# Side-chain replacements in a minibinder for a STAS domain protein

The starting design is a 92-residue minibinder that lays its first and fourth helices against a largely helical surface of its target, a STAS domain-containing protein from Nitrospiria.

Target sequence: MQWGLQILPDAVVVRIFGLPDHSLGEMFEKATERAMSLENRKVLVDFSDVESIGPMGLTFCAYGLYHLQGLGIPVALIQPPASLLPILSMHGMKEFPVVFNHECDARTLN

Starting design: SKKDEEAKRFLREFLQETIKQFEKSEEARELYNLTKELDNLLYKEKNGEIKREKILEIAKKAKKELRKESNSYIRQFYKALIAVAAILADMA

This is the structural model for those sequences.
Amino acid sequence: MQWGLQILPDAVVVRIFGLPDHSLGEMFEKATERAMSLENRKVLVDFSDVESIGPMGLTFCAYGLYHLQGLGIPVALIQPPASLLPILSMHGMKEFPVVFNHECDARTLN
Amino acid sequence: SKKDEEAKRFLREFLQETIKQFEKSEEARELYNLTKELDNLLYKEKNGEIKREKILEIAKKAKKELRKESNSYIRQFYKALIAVAAILADMA
């Protein structure tokens, strides 16, 4: 798995490549730190180059999303795998994070 | 619900993969033990109600171990286990 961060004035964009694994844990922690320390208010997670996700990737995504939710940091997902959606609808996460097909739309998250 | 059962399946597969990954690790022995305990709890309660209290006790133990753990790789798995336990407790 590879990932990269792009820091914008009002958002941190995380781009994920390959098969998500335990590296998502550190990825989400880094994205959170950047969103908090640079006055960036939201995190956009781009799955457009991820075609599938296994149980490791799903679980580390759940960890990262719970962490961001606990801090009140808005999150948008861009083209998340369908298998992630059941986890997103549990435990009061029905409208958080919001799902988009395109990054430009995700940038509108308030 | 179907969404809850699908999520449980994926979370349990995470537990099983973690068990396999750390079964021979002395450094991660307590992570292995707690992960196995949670997996066994879910397996034994498959057709019955999962007791929220037992799940939360495992999460509490994992939080204690996380505070003592210095290996960054193992720490990530403790954090994931705590999140899995929280999600599963919400379903119970």

Binder helix 1 runs across the target from Pro55 and Met56 to Pro86 and Met90. Helix 4 covers the target's His22, Phe60, Tyr63 and Tyr66 and makes polar contacts with its Glu29. All structures and outcomes here are computed, and none is measured in a laboratory.

Each mutant carries one replacement and is compared with the working design, the best sequence up to that point.

## Glu17 to Phe

Glu17, on binder helix 1, rests against target Pro55. What happens when it becomes phenylalanine?

Prediction: The mutant scores far below the starting design and is set aside. Its placement on the target is uncertain, so contacts cannot explain the drop.

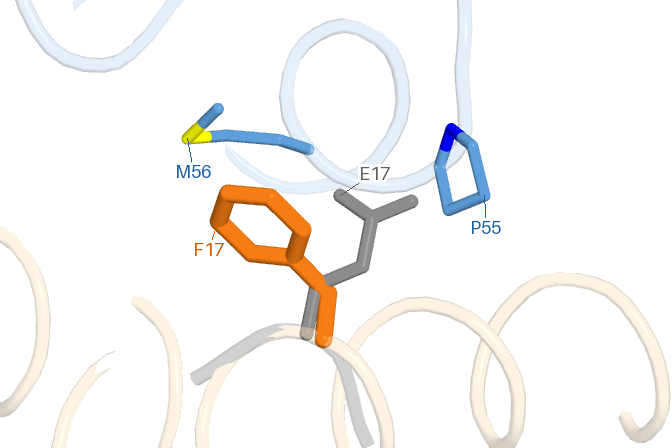
Glu17 to Phe near target Pro55 and Met56, with the old side chain gray, the new one orange and target residues blue. Only one of the repeated predictions is pictured each time, with dashes for its possible hydrogen bonds; a bond that most other predictions lack is treated as absent in the text.

## Leu11 to Phe

Leu11, on helix 1, only grazes target Thr59. How does phenylalanine fare there?

Prediction: Predicted affinity increases greatly, and this mutant becomes the working design. The ring meets target Ala62, Ile87 and Met90, probably filling hydrophobic space that leucine leaves open. Binder Asp4 also gains a hydrogen bond to the backbone of target His91, and binder Phe10 reaches target Pro86.

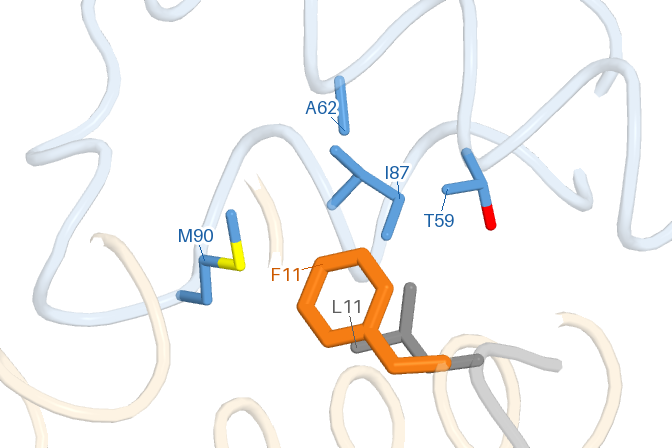
Leu11 to Phe, with target Thr59, Ala62, Ile87 and Met90.

## Ala80 to Val

Ala80, on helix 4, sits against target Phe60. What does valine do in its place?

Prediction: By the score the mutant is far inferior, so alanine stays. Valine touches target Thr59 and Tyr63 as well as Phe60. In this design, its branched side chain may crowd a closely fitted spot.

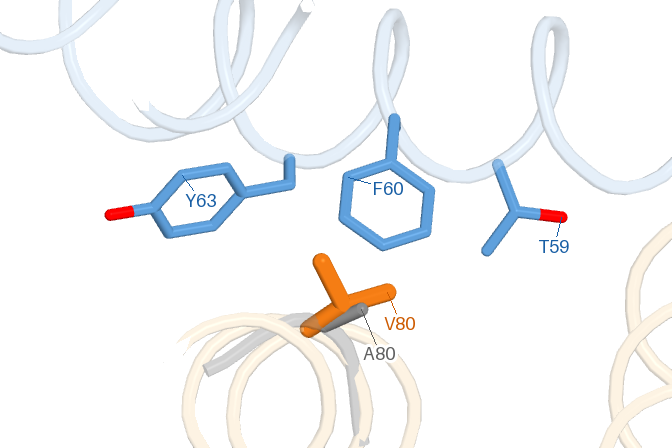
Ala80 to Val, with target Thr59, Phe60 and Tyr63.

## Ala7 to Leu

Ala7, on helix 1, contacts target Met90. How does leucine compare?

Prediction: The two score about the same, and alanine is retained. Leucine adds target Pro86, but binder Phe11 loses target Ile87 and Met90, and binder Asp4 loses its hydrogen bond. The gains and losses may cancel.

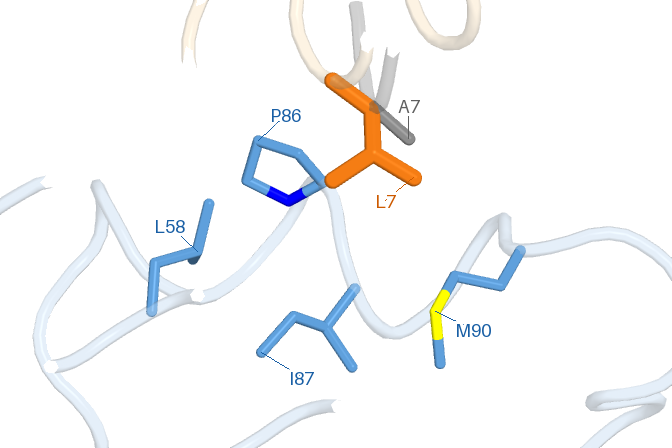
Ala7 to Leu, with target Leu58, Pro86, Ile87 and Met90.

## Ala83 to Phe

Ala83, on helix 4, lies against target Tyr63. What follows from replacing it with phenylalanine?

Prediction: This mutant scores above the working design and takes its place. Binder Phe83 spans target Ala62, Tyr63 and Tyr66. Helix 1 contacts rearrange, with binder Phe11 giving up target Ala62 and Ile87, but aromatic packing against the tyrosines likely outweighs that loss.

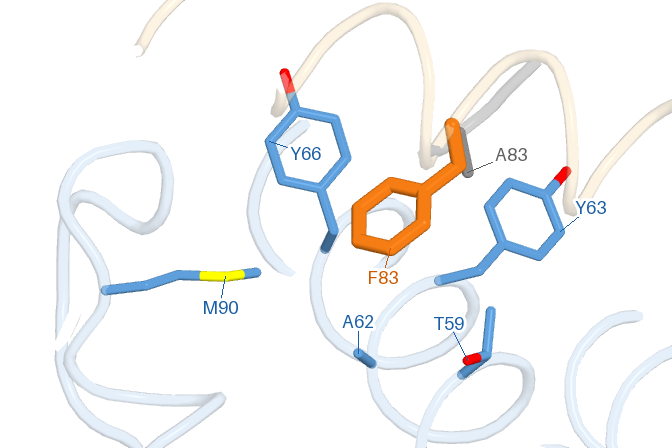
Ala83 to Phe, with target Thr59, Ala62, Tyr63, Tyr66 and Met90.

## Phe14 to Leu

Phe14, on helix 1, touches target Met56, Thr59 and Phe60. What is the effect of leucine here?

Prediction: Predicted affinity decreases sharply, and phenylalanine stays. Leucine keeps target Met56 and Thr59 but trades Phe60 for Pro55, while binder Lys3, Asp4 and Glu6 lose contacts. The ring's reach toward target Phe60 may help seat the whole helix.

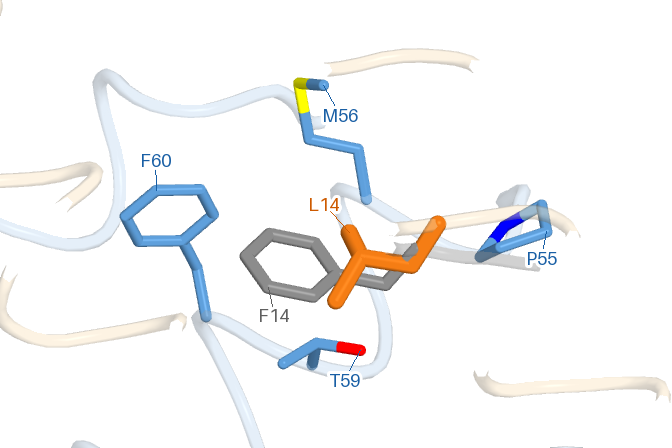
Phe14 to Leu, with target Pro55, Met56, Thr59 and Phe60.

## Tyr73 to Leu

Tyr73, on helix 4, leans on target His22. What if it becomes leucine?

Prediction: The score is essentially unchanged, and tyrosine remains. Leucine also reaches target His22, suggesting that this contact does not need an aromatic ring.

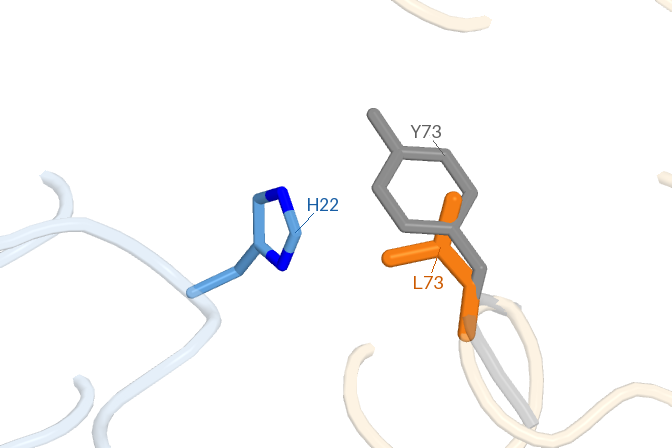
Tyr73 to Leu, beside target His22.

## Ala7 to Val

Binder Ala7 rests on target Met90. How does valine do at this helix 1 position?

Prediction: The mutant scores roughly level with the working design and is not adopted. Valine adds target Pro86 and Ile87, while binder Lys3 loses target Ser89 and binder Asp4 loses its hydrogen bond. As with leucine, extra bulk seems to exchange one contact for another.

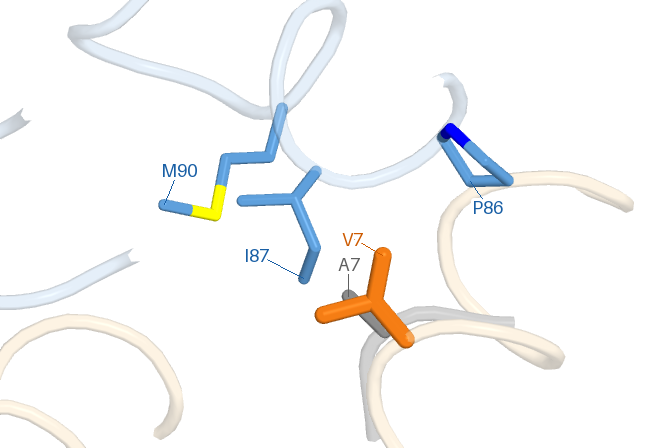
Ala7 to Val, with target Pro86, Ile87 and Met90.

## Gln76 to Asp

Gln76, on helix 4, touches target Gly25 and Phe60 and hydrogen bonds to target Glu29. What does aspartate change?

Prediction: The mutant scores below the working design, so glutamine is kept. Aspartate merely brushes target His22 and Phe60, and binder Ile87 loses target Tyr66. The likely cause is that the shorter, negative side chain cannot donate a hydrogen bond to the glutamate and may repel it.

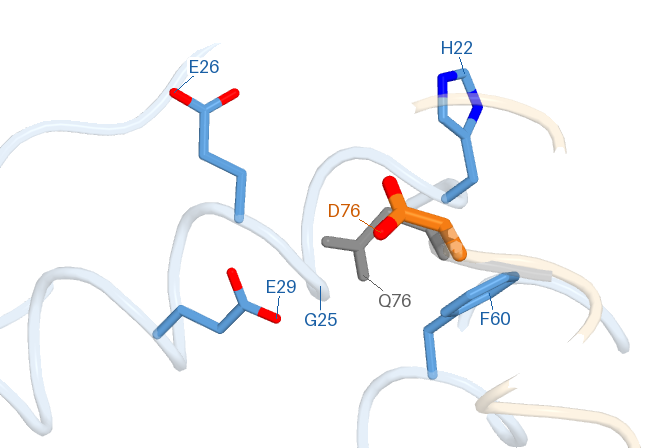
Gln76 to Asp, with target His22, Gly25, Glu26, Glu29 and Phe60.

## Phe10 to Ile

Phe10, on helix 1, now contacts target Leu58 and Ile87. How does isoleucine compare?

Prediction: Isoleucine is superior by the score and joins the working design. It touches the same target residues, so the contacts alone do not explain the gain. A compact aliphatic side chain may fit this patch more comfortably than a ring.

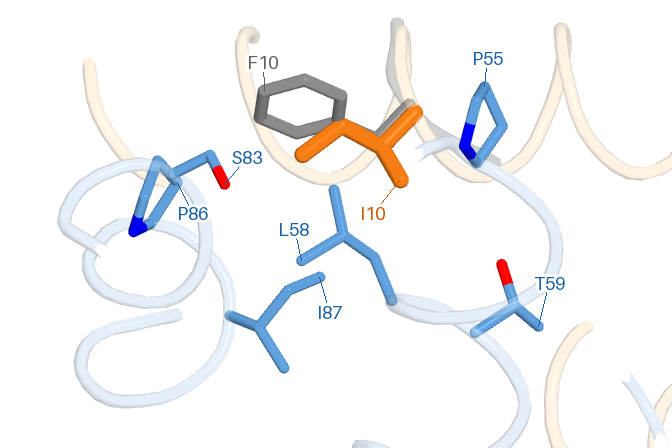
Phe10 to Ile, with target Pro55, Leu58, Thr59, Ser83, Pro86 and Ile87.

## Asp90 to Lys

Asp90, on helix 4, makes only glancing contact with the target loop at His91 and Gly92. What happens when lysine reverses its charge?

Prediction: Predicted affinity holds about steady, and aspartate stays. Lysine just skims target Gly92. Binder Ala7 and Ile10 gain contacts while binder Asp4 and Ile87 lose some. Charge seems to matter little at this position.

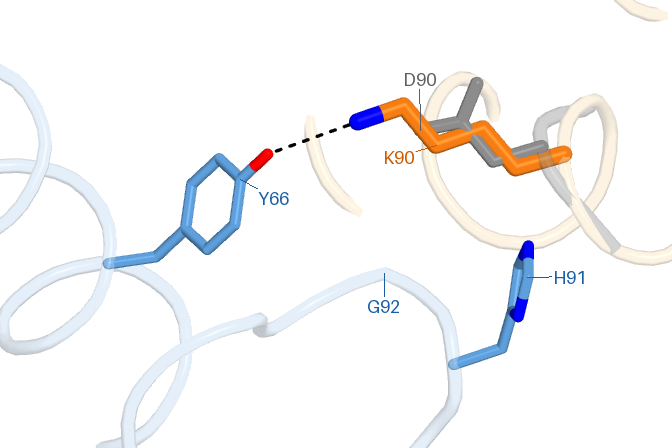
Asp90 to Lys, with target Tyr66, His91 and Gly92.

## Asp90 to Ser

What if binder Asp90, at the fringe of target His91 and Gly92, becomes a small, neutral serine?

Prediction: Neither version is clearly superior by the score, and the working design stands. The serine's backbone forms a hydrogen bond with target His91. Such a bond may add little if water can serve the same role.

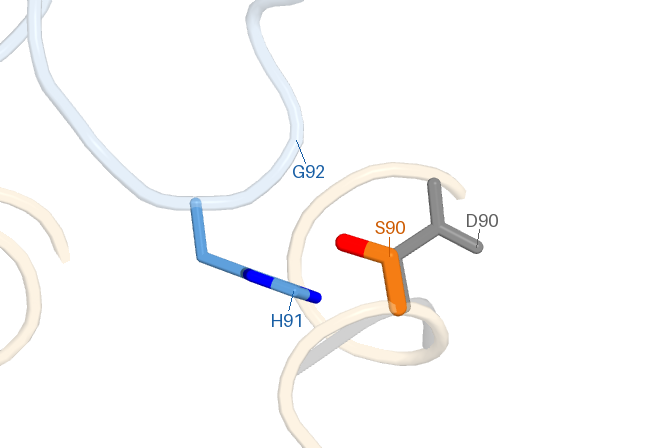
Asp90 to Ser, with target His91 and Gly92.

## Ile10 to Val

Ile10, on helix 1, sits against target Leu58 and Ile87. How does valine, one carbon smaller, fare?

Prediction: It scores about as well, and isoleucine is retained. Valine keeps both contacts and adds target Pro55, while binder Asp4 loses its packing against target His91. Either branched side chain appears to suit the patch.

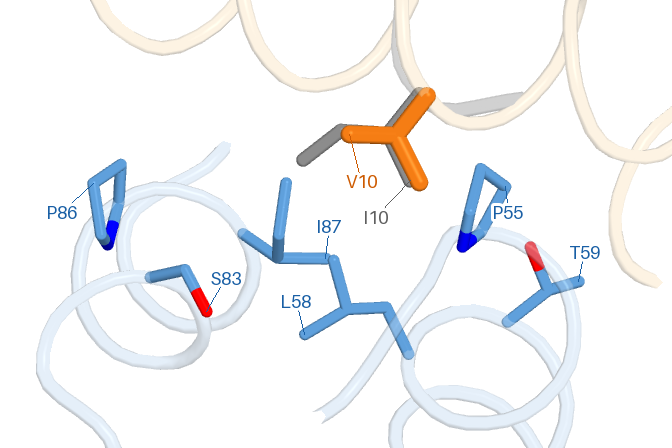
Ile10 to Val, with target Pro55, Leu58, Thr59, Ser83, Pro86 and Ile87.

## Tyr73 to Phe

Binder Tyr73 lies against target His22. What comes of removing its hydroxyl to give phenylalanine?

Prediction: There is no real change in the score, so tyrosine stays. The ring still meets target His22, and the hydroxyl apparently contributes little.

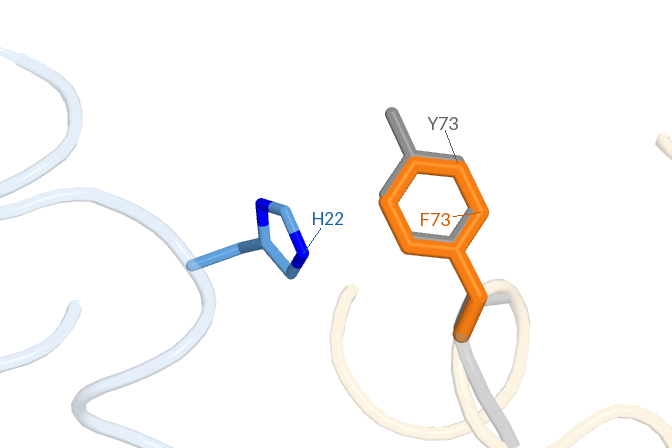
Tyr73 to Phe, beside target His22.

## Asp90 to Ala

Binder Asp90 lightly touches target His91 and Gly92. What does trimming it to alanine do?

Prediction: The mutant scores on a par with the working design and is not carried forward. Alanine grazes target His91, and binder Ala7 picks up target Ile87. The aspartate side chain probably supplies little of the interface.

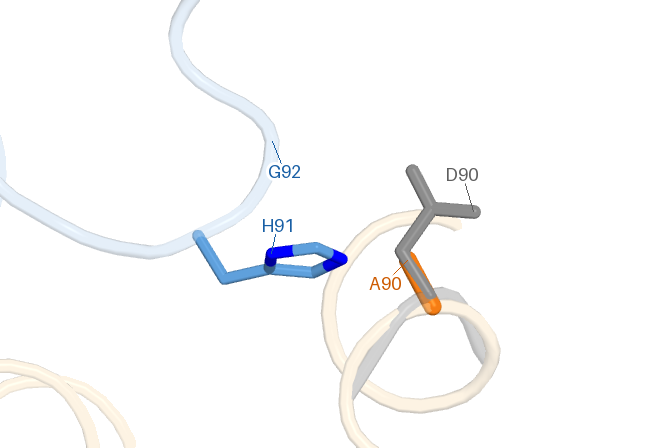
Asp90 to Ala, with target His91 and Gly92.

## Tyr73 to Lys

How does a flexible, positive lysine do in place of binder Tyr73, which contacts target His22?

Prediction: Predicted affinity is about the same, and tyrosine is kept. Lysine also lies against target His22, plausibly using the hydrocarbon part of its side chain much as leucine does.

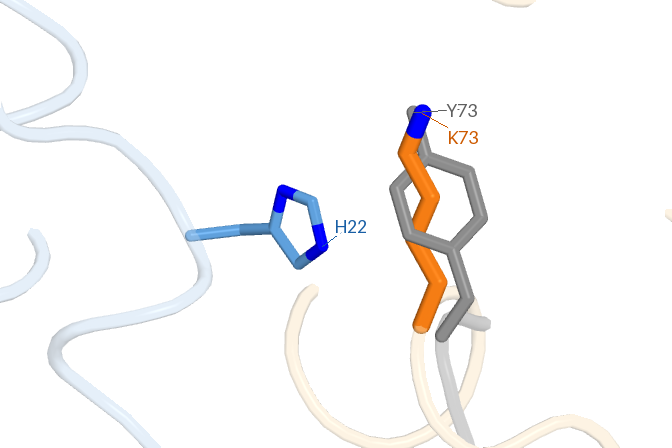
Tyr73 to Lys, beside target His22.

## Ala80 to Val

Binder Ala80 still rests on target Phe60. What does valine do in the present working design?

Prediction: The two score about equally, and alanine remains. Valine touches target Phe60 and Tyr63, binder Ile10 gains target Pro55, and binder Ile87 loses target Tyr66. The earlier large penalty is absent, as is valine's contact with target Thr59. The binder may sit differently now that it carries Phe83 and Ile10, though neither can be credited alone.

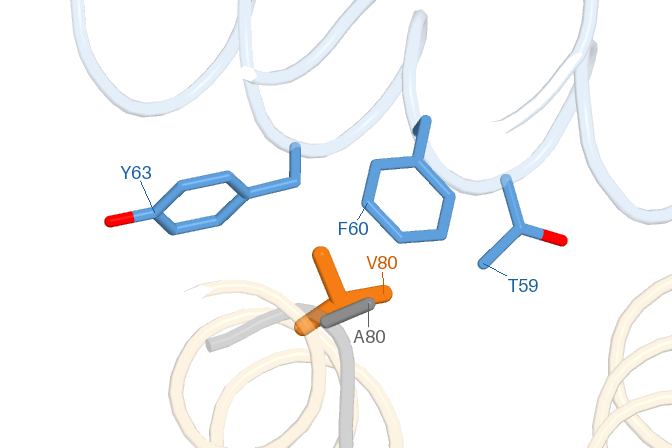
Ala80 to Val, with target Thr59, Phe60 and Tyr63.

## The resulting design

The best design overall combines Leu11 to Phe, Ala83 to Phe and Phe10 to Ile. It scores far above the starting design, and its interface is predicted with confidence.

Final design: SKKDEEAKRIFREFLQETIKQFEKSEEARELYNLTKELDNLLYKEKNGEIKREKILEIAKKAKKELRKESNSYIRQFYKALIFVAAILADMA

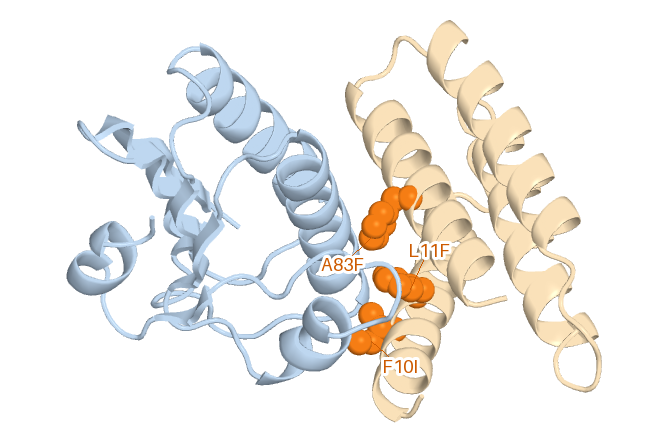
The whole final complex, with the target pale blue, the binder pale orange and the side chains that differ from the start as orange spheres.

## What does this target want from a binder?

The predictions favor a hydrophobic face with aromatic rings in particular places. Binder Phe11 covers target Thr59, Ala62, Ile87 and Met90, binder Phe14 reaches target Met56, Thr59 and Phe60, and binder Phe83 meets target Ala62, Tyr63 and Tyr66. Binder position 10, facing target Leu58 and Ile87, does better with a compact isoleucine, and valine serves about as well.

Target Glu29 appears to favor a hydrogen bond donor such as binder Gln76. Binder Lys79 forms a salt bridge with the same glutamate, and binder Phe77 lies on target His22, Met56 and Phe60, but neither position is tested here.

On the binder, the predictions argue against leucine at 11 or 14, aspartate at 76 and phenylalanine at 17. Alanine is the safer choice at 80, where valine is either costly or neutral depending on the surrounding sequence. Positions 7, 73 and 90 tolerate every replacement tried without a clear gain, even when new contacts form.